# Fitting a nanobody to a charged and hydrophobic surface

A site that mixes charged and nonpolar groups poses an awkward chemical problem. Covering nonpolar side chains releases ordered water, but covering a charge is costly unless the binder replaces the water with a suitable partner. The target here, a STAS/SEC14 domain-containing protein from Pseudomonadota, presented both kinds of group. Its strands carried D8, E10 and R17, its helices offered E12, L13, V114, A115, E118 and F122, and a loop added A125 and M127.

All structures and binding effects described here came from prediction, not measurement.

Target sequence: MSATFSIDTEPELDLVRITMAGLFTSEDIKAFYEARDAAHARLTCRRNWHLTINDLRGMKIQPQESVVRFQQMLGAPEYRSRRLAFVIGRTLARSQLQRALSERGPDTRCFDSVAEAEAWLFQGAIMGSLRAAG

Starting nanobody: EVQLVESGGGLVQAGESLRLSCAASGSLSSFARAGWYRQPPGKQREGVAAIFRSGLELYAESVKGRFAISKANAKNTVYLQMNSLRPEDTAVYYCKVRTDTGSYWGQGTQVTVSS

Computed backbone of the complex, before any changes:
């Protein structure tokens, strides 16, 4: 049951799009951190003005060691999104995630579907200027 | 691989309307998002409008209220209705779609608005 993930940046929408599935080892989490750094380097908005959608519907219950590492990643202020949406069904993994997010404010929410998450993320948004069209 | 073909550009007078079309080779309903971008003369390419799989629409502030994006999934086509055109809308307009594996661009269609 290997970990898989993808991280894409859509600078014209100030958006980082993440998909994660499976069980993450320490090596998988290290690779994820590096990919997150690379994806954030492609953003063109000011620090923390970006939006993030993280599709976790394929994630399994993670070992507590991995939960702690993910919490540290989410707590890093240089990566904090203006709004952060998780897409994750009503499972034990969602309960694990919600406990890990207990101190985050109203700028972080869980949704059952990508469509609901996008509607919330882009509420009141306008398209930004592109400096480097992809 | 997705191929995109824009059409509907041309020369018009200020205040007139144009409708751009973007025909896609893949199923439009499977794309996460489709959108329109433009590159004015001597400027960087900028976003104009986007439509998400959910139906959510986004617009650049400069075109909000004048332009409307839409899609017809049965025809695999994305549209941009451009009303009340102004000389500053002059640009090459590009269609873009986003899939699970990346982004694909059309070759562009010229829109020129004379005063």
């Amino acid at each position: 049951m290997s970990a898989t993930f993808s991280i894409d940046t859509e600078p014209e929408l100030d958006l980082v799009r993440i998909t994660m599935a499976g069980l993450f080892t320490s090596e998988d989490i290290k690779a994820f951190y590096e990919a997150r750094d690379a994806a954030h380097a492609r953003l063109t908005c000011r620090r923390n003005w970006h939006l993030t959608i993280n599709d976790l519907r394929g994630m399994k219950i993670q070992p507590q060691e991995s939960v702690v590492r993910f919490q540290q990643m989410l707590g890093a202020p240089e990566y904090r999104s203006r709004r952060l949406a998780f897409v994750i069904g009503r499972t034990l993994a969602r309960s694990q995630l919600q406990r890990a997010l207990s101190e985050r404010g109203p700028d972080t929410r869980c949704f059952d579907s990508v469509a609901e998450a996008e509607a919330w993320l882009f509420q009141g948004a306008i398209m930004g200027s592109l400096r480097a069209a992809g | 691989e997705v191929q995109l073909v824009e059409s509907g550009g041309g020369l018009v007078q200020a205040g007139e309307s144009l409708r751009l079309s973007c025909a896609a080779s893949g199923s439009l309903s499977s794309f996460a998002r489709a959108g329109w971008y433009r590159q004015p003369p001597g400027k960087q390419r900028e976003g104009v409008a986007a439509i998400f799989r959910s139906g959510l629409e986004l617009y650049a502030e400069s075109v909000k209220g004048r332009f409307a994006i839409s899609k017809a999934n049965a025809k695999n086509t994305v549209y941009l209705q451009m009303n009340s055109l102004r000389p500053e809308d002059t640009a090459v307009y590009y269609c873009k779609v986003r899939t699970d594996t990346g982004s694909y661009w059309g070759q562009g269609t010229q829109v020129t608005v004379s005063s």

Numbering runs sequentially along each chain rather than following an antibody scheme. In each round, a script made substitutions in the parent, meaning the best nanobody so far, and the variant was compared with that parent.

## CDR1 and the target's strands

Round 1 tested R33K, and predicted affinity decreased. In CDR1, the binder's R33 had formed a salt bridge with target E10 and rested against L13, close to the like charge of R17. The lysine variant could not be placed confidently on the target. Positive charge alone was evidently insufficient, perhaps because lysine lacks arginine's broad, flat end.

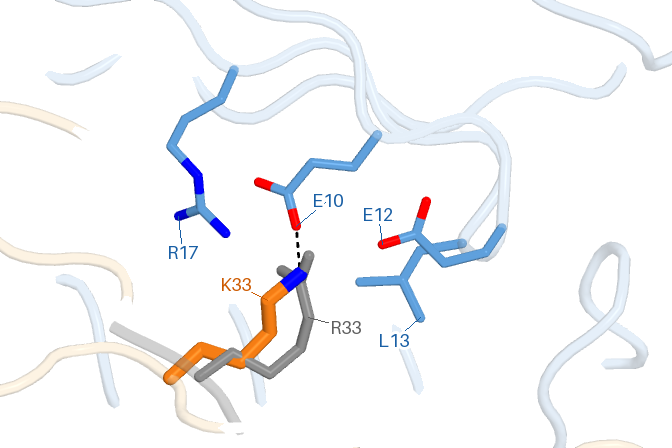
R33K beside target E10, L13 and R17, with the old side chain gray, the new one orange and target residues blue. The close-ups each come from a single predicted structure, whose polar contacts are dashed; the text goes by what most predictions agree on, which may be fewer bonds.

Round 2 paired A32T in CDR1 with S54T in CDR2, leaving predicted affinity about level. Neither alanine nor threonine at 32 made steady contact. T54 kept serine's contact with target A115 and added a hydrogen bond to E118, while the binder's framework Y37 lost one to target E12. These changes may have cancelled, and the parent stayed.

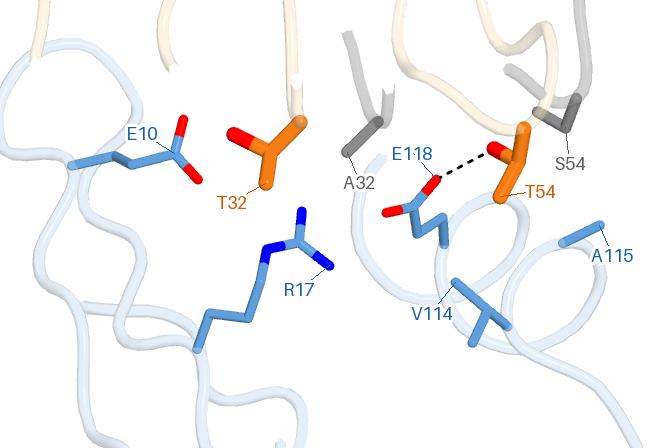
A32T and S54T with target V114, A115 and E118.

In round 3, R33V with F52Q was predicted to be damaging. Valine could not reproduce the salt bridge to target E10, and glutamine replaced a CDR2 ring that had lain against target E118 and F122. No reliable binding arrangement emerged, and either loss could have been responsible.

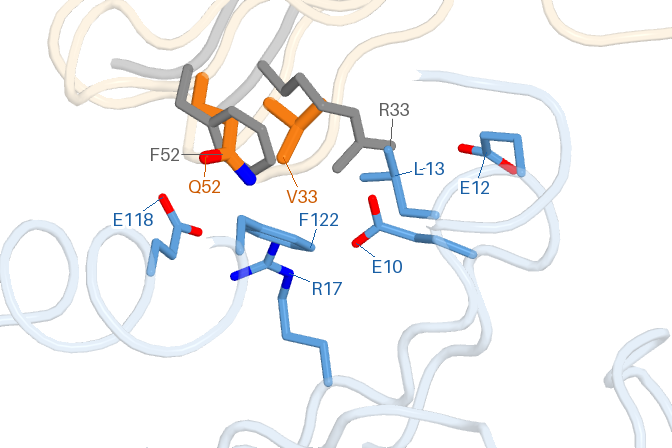
R33V and F52Q with target E10, L13, E118 and F122.

## CDR2 and the target's F122

Predicted affinity decreased with F52M and L56Y in round 4. Both original binder residues had touched target F122. Methionine exchanged a rigid ring for a flexible chain, and tyrosine added bulk, but the modelled complex was too uncertain to show which mattered.

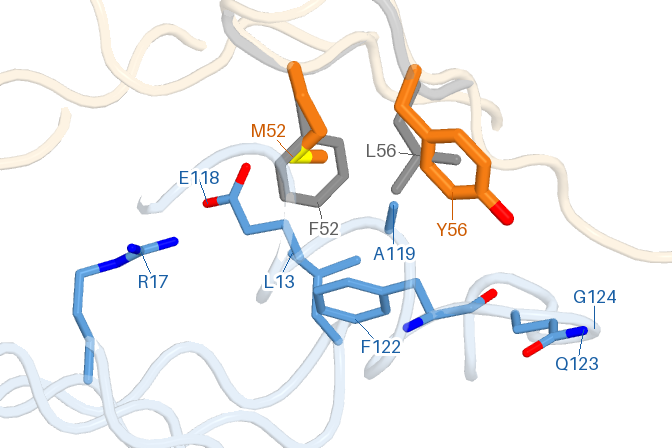
F52M and L56Y, overlaid on the parent's pose, near target E118 and F122.

Round 5 combined L56W with L58Q, and this too was predicted to be damaging. Both leucines had covered target F122, with L58 also reaching A125. The variant's position was unresolved, though a large indole and a polar amide plausibly made a poorer cover for this nonpolar patch.

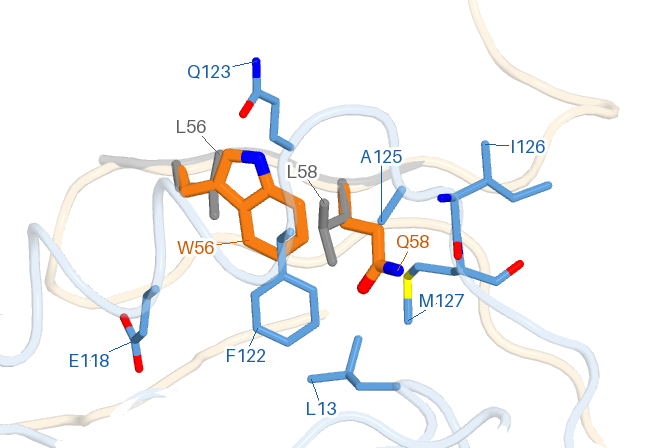
L56W and L58Q, overlaid on the parent's pose, near target F122 and A125.

## CDR1 between strand and helix

R33Q, alone in round 6, lowered predicted affinity. Glutamine can donate hydrogen bonds, but it gave up the salt bridge to target E10 and offered less surface to L13. No trustworthy pose remained. The starting design was still the parent.

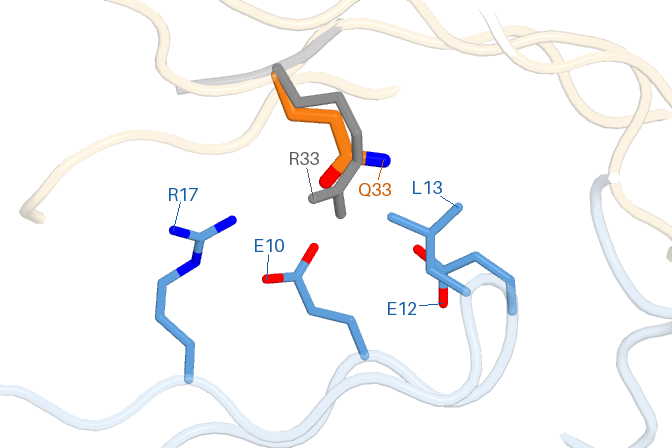
R33Q, overlaid on the parent's pose, near target E10, L13 and R17.

With A32L in round 7, predicted affinity increased. Alanine had made no steady contact, whereas leucine reached target V114 on a helix. The gain probably came from burying nonpolar surface that alanine and threonine had not reached. L32 was carried forward.

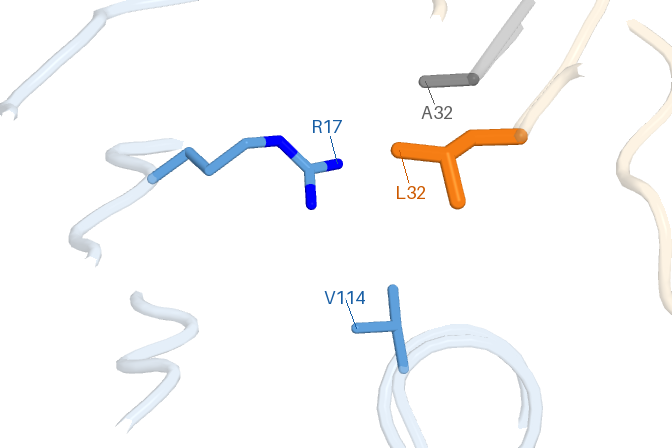
A32L with target R17 and V114.

## The CDR loops and the acidic residues

Round 8 introduced L58E and R98L, and predicted affinity fell sharply. In this parent's model, binder L58 lay against target L130, R131 and A132, while R98 in CDR3 formed a salt bridge with D8. The pair put a charge in a packing position and removed one from an ion pair. The variant had no dependable placement.

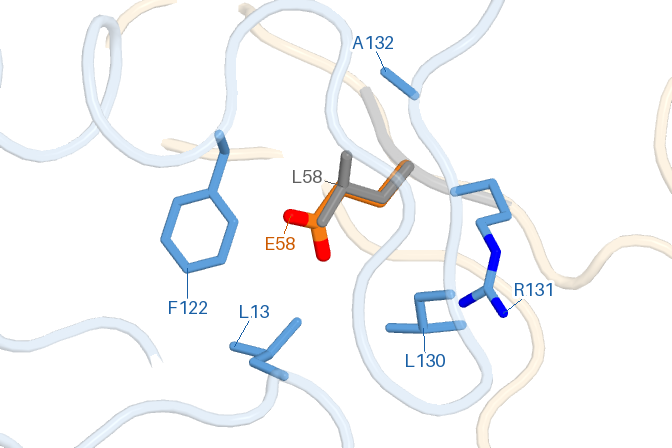
L58E, overlaid on the parent's pose, near target F122, L130, R131 and A132.

F52I with R98E, in round 9, was predicted to be severely damaging. Isoleucine removed the ring beside target E118 and F122, and glutamate reversed the charge that had paired with D8. Repulsion was a plausible contributor, although the complex could not be modelled with confidence.

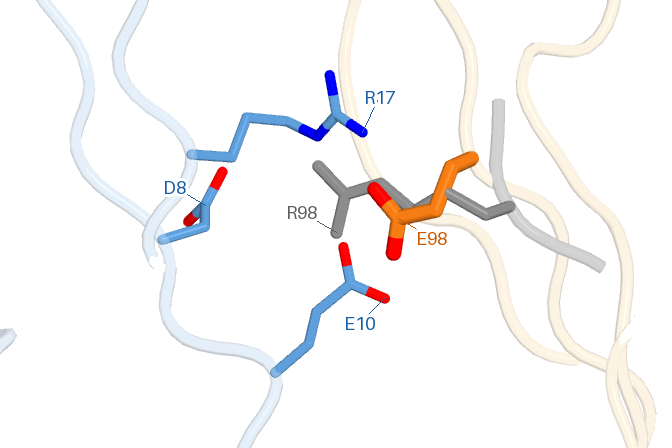
R98E with target D8, E10 and R17.

Round 10 brought R33Y and G102Q, which together were predicted to be advantageous. Binder R33 had formed salt bridges with target E10 and E118, but sat near positive R17. Tyrosine hydrogen-bonded to E10 and lay against both E10 and L13 without that repulsion. Binder R98 gained a salt bridge to target E10, while Y37 lost its hydrogen bond to E12.

Position 102 in CDR3 made no steady contact before or after. Tyrosine therefore offered the more visible explanation, though its effect was not isolated. Both substitutions entered the parent.

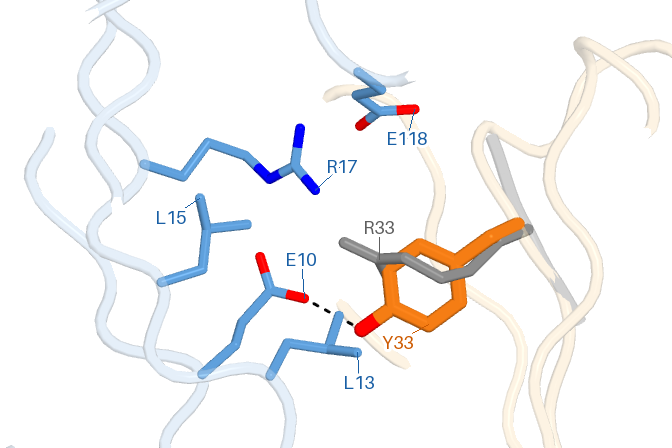
R33Y with target E10, L13, R17 and E118.

In round 11, L32I and Y33Q produced a large decrease in predicted affinity. Isoleucine touched target R17 instead of V114. Glutamine retained the hydrogen bond to E10 but lost the ring's packing against E10 and L13. Binder S54 gained contact with target A115, yet the result suggested that the lost CDR1 packing mattered more.

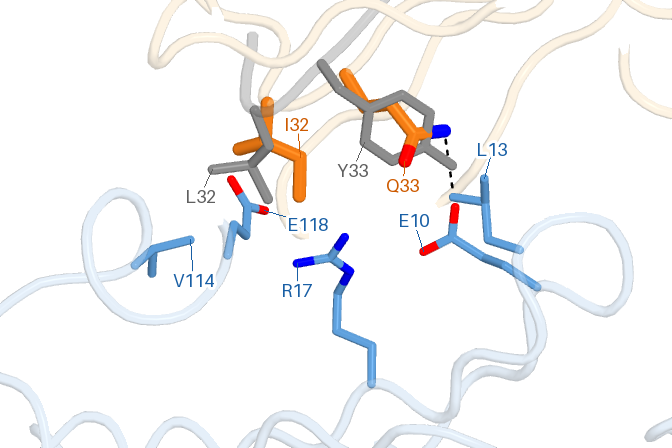
L32I and Y33Q with target E10, L13, R17 and V114.

## The helical face and neighbouring loops

Predicted affinity increased in round 12 with R53Q in CDR2 and D100E in CDR3. Neither original residue had engaged the target steadily. Q53 now rested on target A115, and E100, longer than aspartate by a methylene, formed a salt bridge with target R57 despite the nearby negative D55. Either could have supplied the gain, and both were kept.

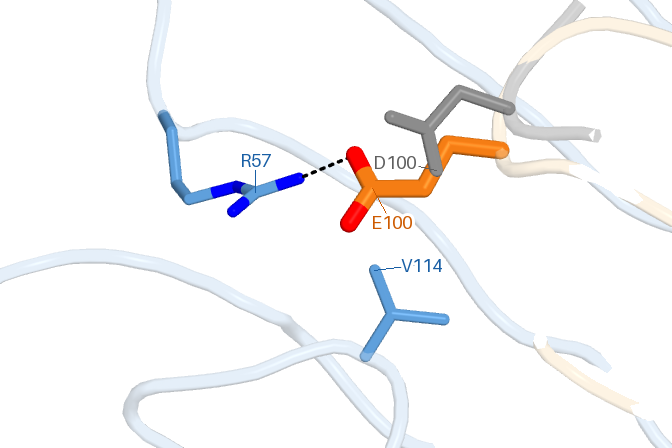
D100E with target R57 and V114.

Round 13 tried S54L with L58I, a combination predicted to be advantageous. Serine had only grazed target A119, whereas leucine settled against A115 and E116. I58 preserved the contacts that L58 made in this parent with target F122, A125 and M127. Added burial at 54 was a reasonable inference, but a better fit at 58 was also possible. This variant became the parent.

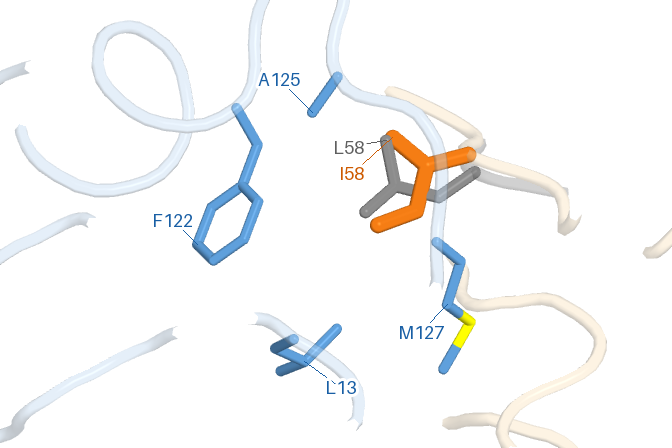
L58I with target F122, A125 and M127.

I58V, in round 14, was predicted to be tolerated. The shorter valine kept target A125 and M127 but no longer reached F122, while binder F52 gained contact with target L13. Position 58 apparently allowed some variation in aliphatic size. With no clear gain, I58 remained.

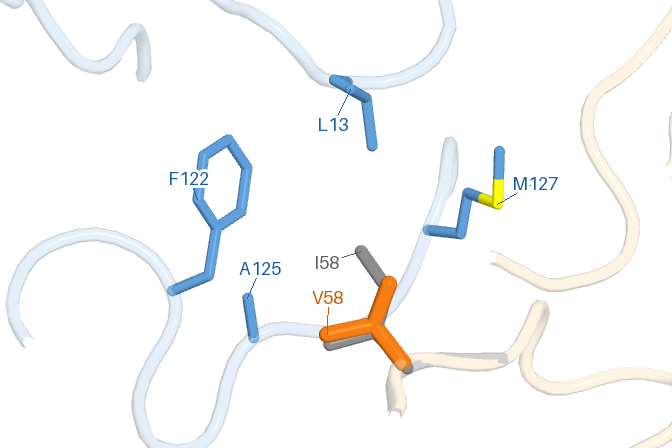
I58V with target L13, F122, A125 and M127.

Round 15 tested L32V, and predicted affinity was essentially unchanged. Valine touched target V114 and E118 just as leucine did, and binder E100 gained contact with V114. Since valine branches at the same carbon as isoleucine, such branching alone seemed unlikely to explain round 11. The parent kept L32.

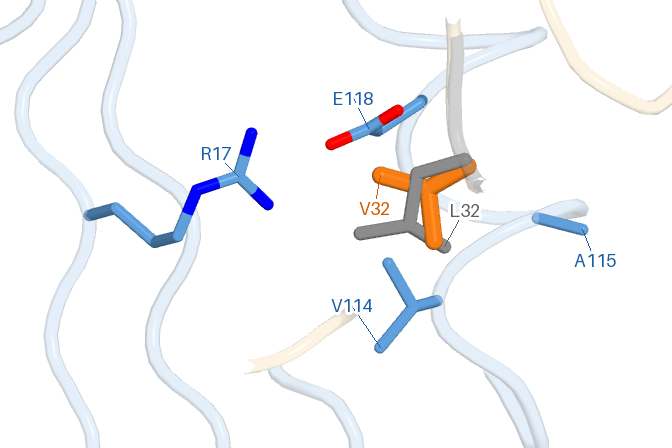
L32V with target V114 and E118.

## The surface from R17 to F122

Y33H and F52H together decreased predicted affinity in round 16. H33 kept the hydrogen bond to target E10 and the contact with L13, but lost the packing on E10. H52 retained target E118 and F122, added A115 and A119, and hydrogen-bonded to E118. Nearby, binder L32 replaced Q53 against target A115. The contacts did not readily explain the decrease, though burying more polar rings may have cost more than the new interactions repaid.

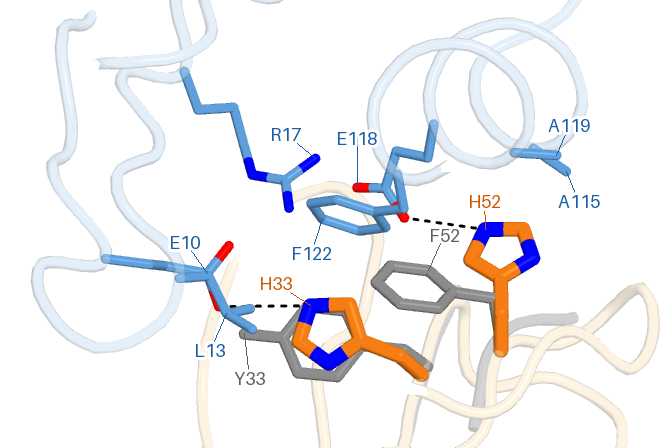
Y33H and F52H with target E10, L13, E118 and F122.

In round 17, F52R with I58M was predicted to be strongly damaging. R52 still touched target F122 and formed a salt bridge with E118, but brought positive charge close to R17. M58 kept target F122 and M127 while losing A125, and binder L32 lost contact with target E118. Repulsion and poorer packing may have outweighed the new ion pair.

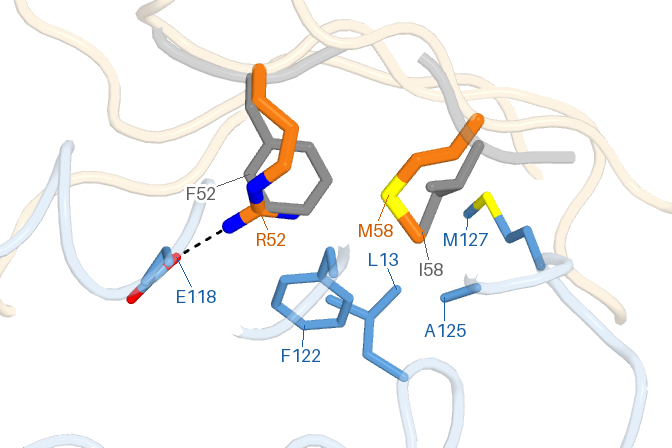
F52R and I58M with target E118, F122, A125 and M127.

Round 18 introduced L32W and Q53W, and predicted affinity decreased. W32 kept target V114 but touched R17 in place of E118, while W53 stayed on A115. Binder L56 gained contacts with target A119 and Q123, but in CDR3, R98 lost its packing on target R17 and E100 lost its salt bridge to R57. The bulky rings may have shifted the nanobody at CDR3's expense.

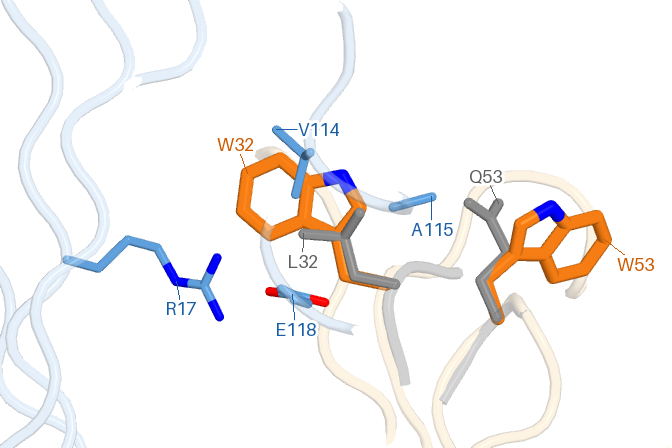
L32W and Q53W with target R17, V114, A115 and E118.

## The whole interface

The best design was the one from round 13, carrying A32L, R33Y, R53Q, S54L, L58I, D100E and G102Q. Its predicted affinity was far higher than that of the starting nanobody, and its interface was modelled with confidence.

Final nanobody: EVQLVESGGGLVQAGESLRLSCAASGSLSSFLYAGWYRQPPGKQREGVAAIFQLGLEIYAESVKGRFAISKANAKNTVYLQMNSLRPEDTAVYYCKVRTETQSYWGQGTQVTVSS

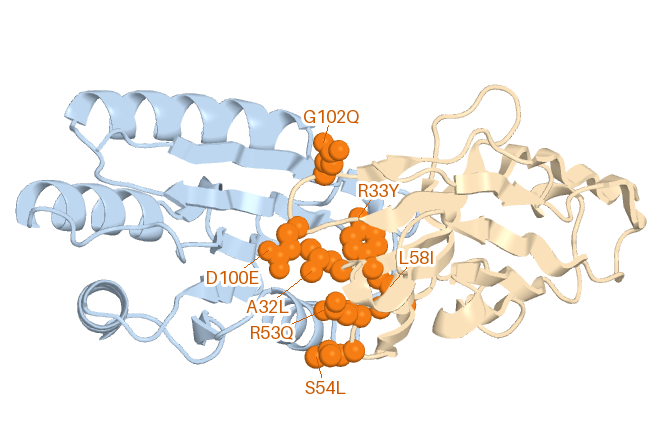
The final complex, with the target pale blue, the binder pale orange and side chains that differ from the start as orange spheres.

For this target, the predictions favored nonpolar cover of the helical face and adjoining loop. That meant leucine or valine at binder position 32 against target V114, phenylalanine at 52 and leucine at 56 against F122, and an aliphatic residue such as isoleucine or valine at 58 against A125 and M127. Q53 and L54 covered target A115, though each arrived with another substitution. At binder position 33, the favored design used tyrosine, combining a hydrogen bond to target E10 with packing on L13.

Complementary charges completed the modelled interface. Binder R98 paired with target D8 and E10, K96 with E10, framework R45 with E12, and E100 with R57. Binder Y37 and A50 lay against target M127, whose backbone hydrogen-bonded to that of binder Y59.

The predictions disfavored lysine or glutamine in place of arginine at 33. With the caution that these were tested in pairs, they also argued against replacing F52 or R98, making 58 polar, enlarging 56 to an aromatic residue, or placing tryptophans at 32 and 53. New hydrogen bonds and salt bridges were no guarantee of higher predicted affinity, and the favored design kept its nonpolar packing intact alongside them.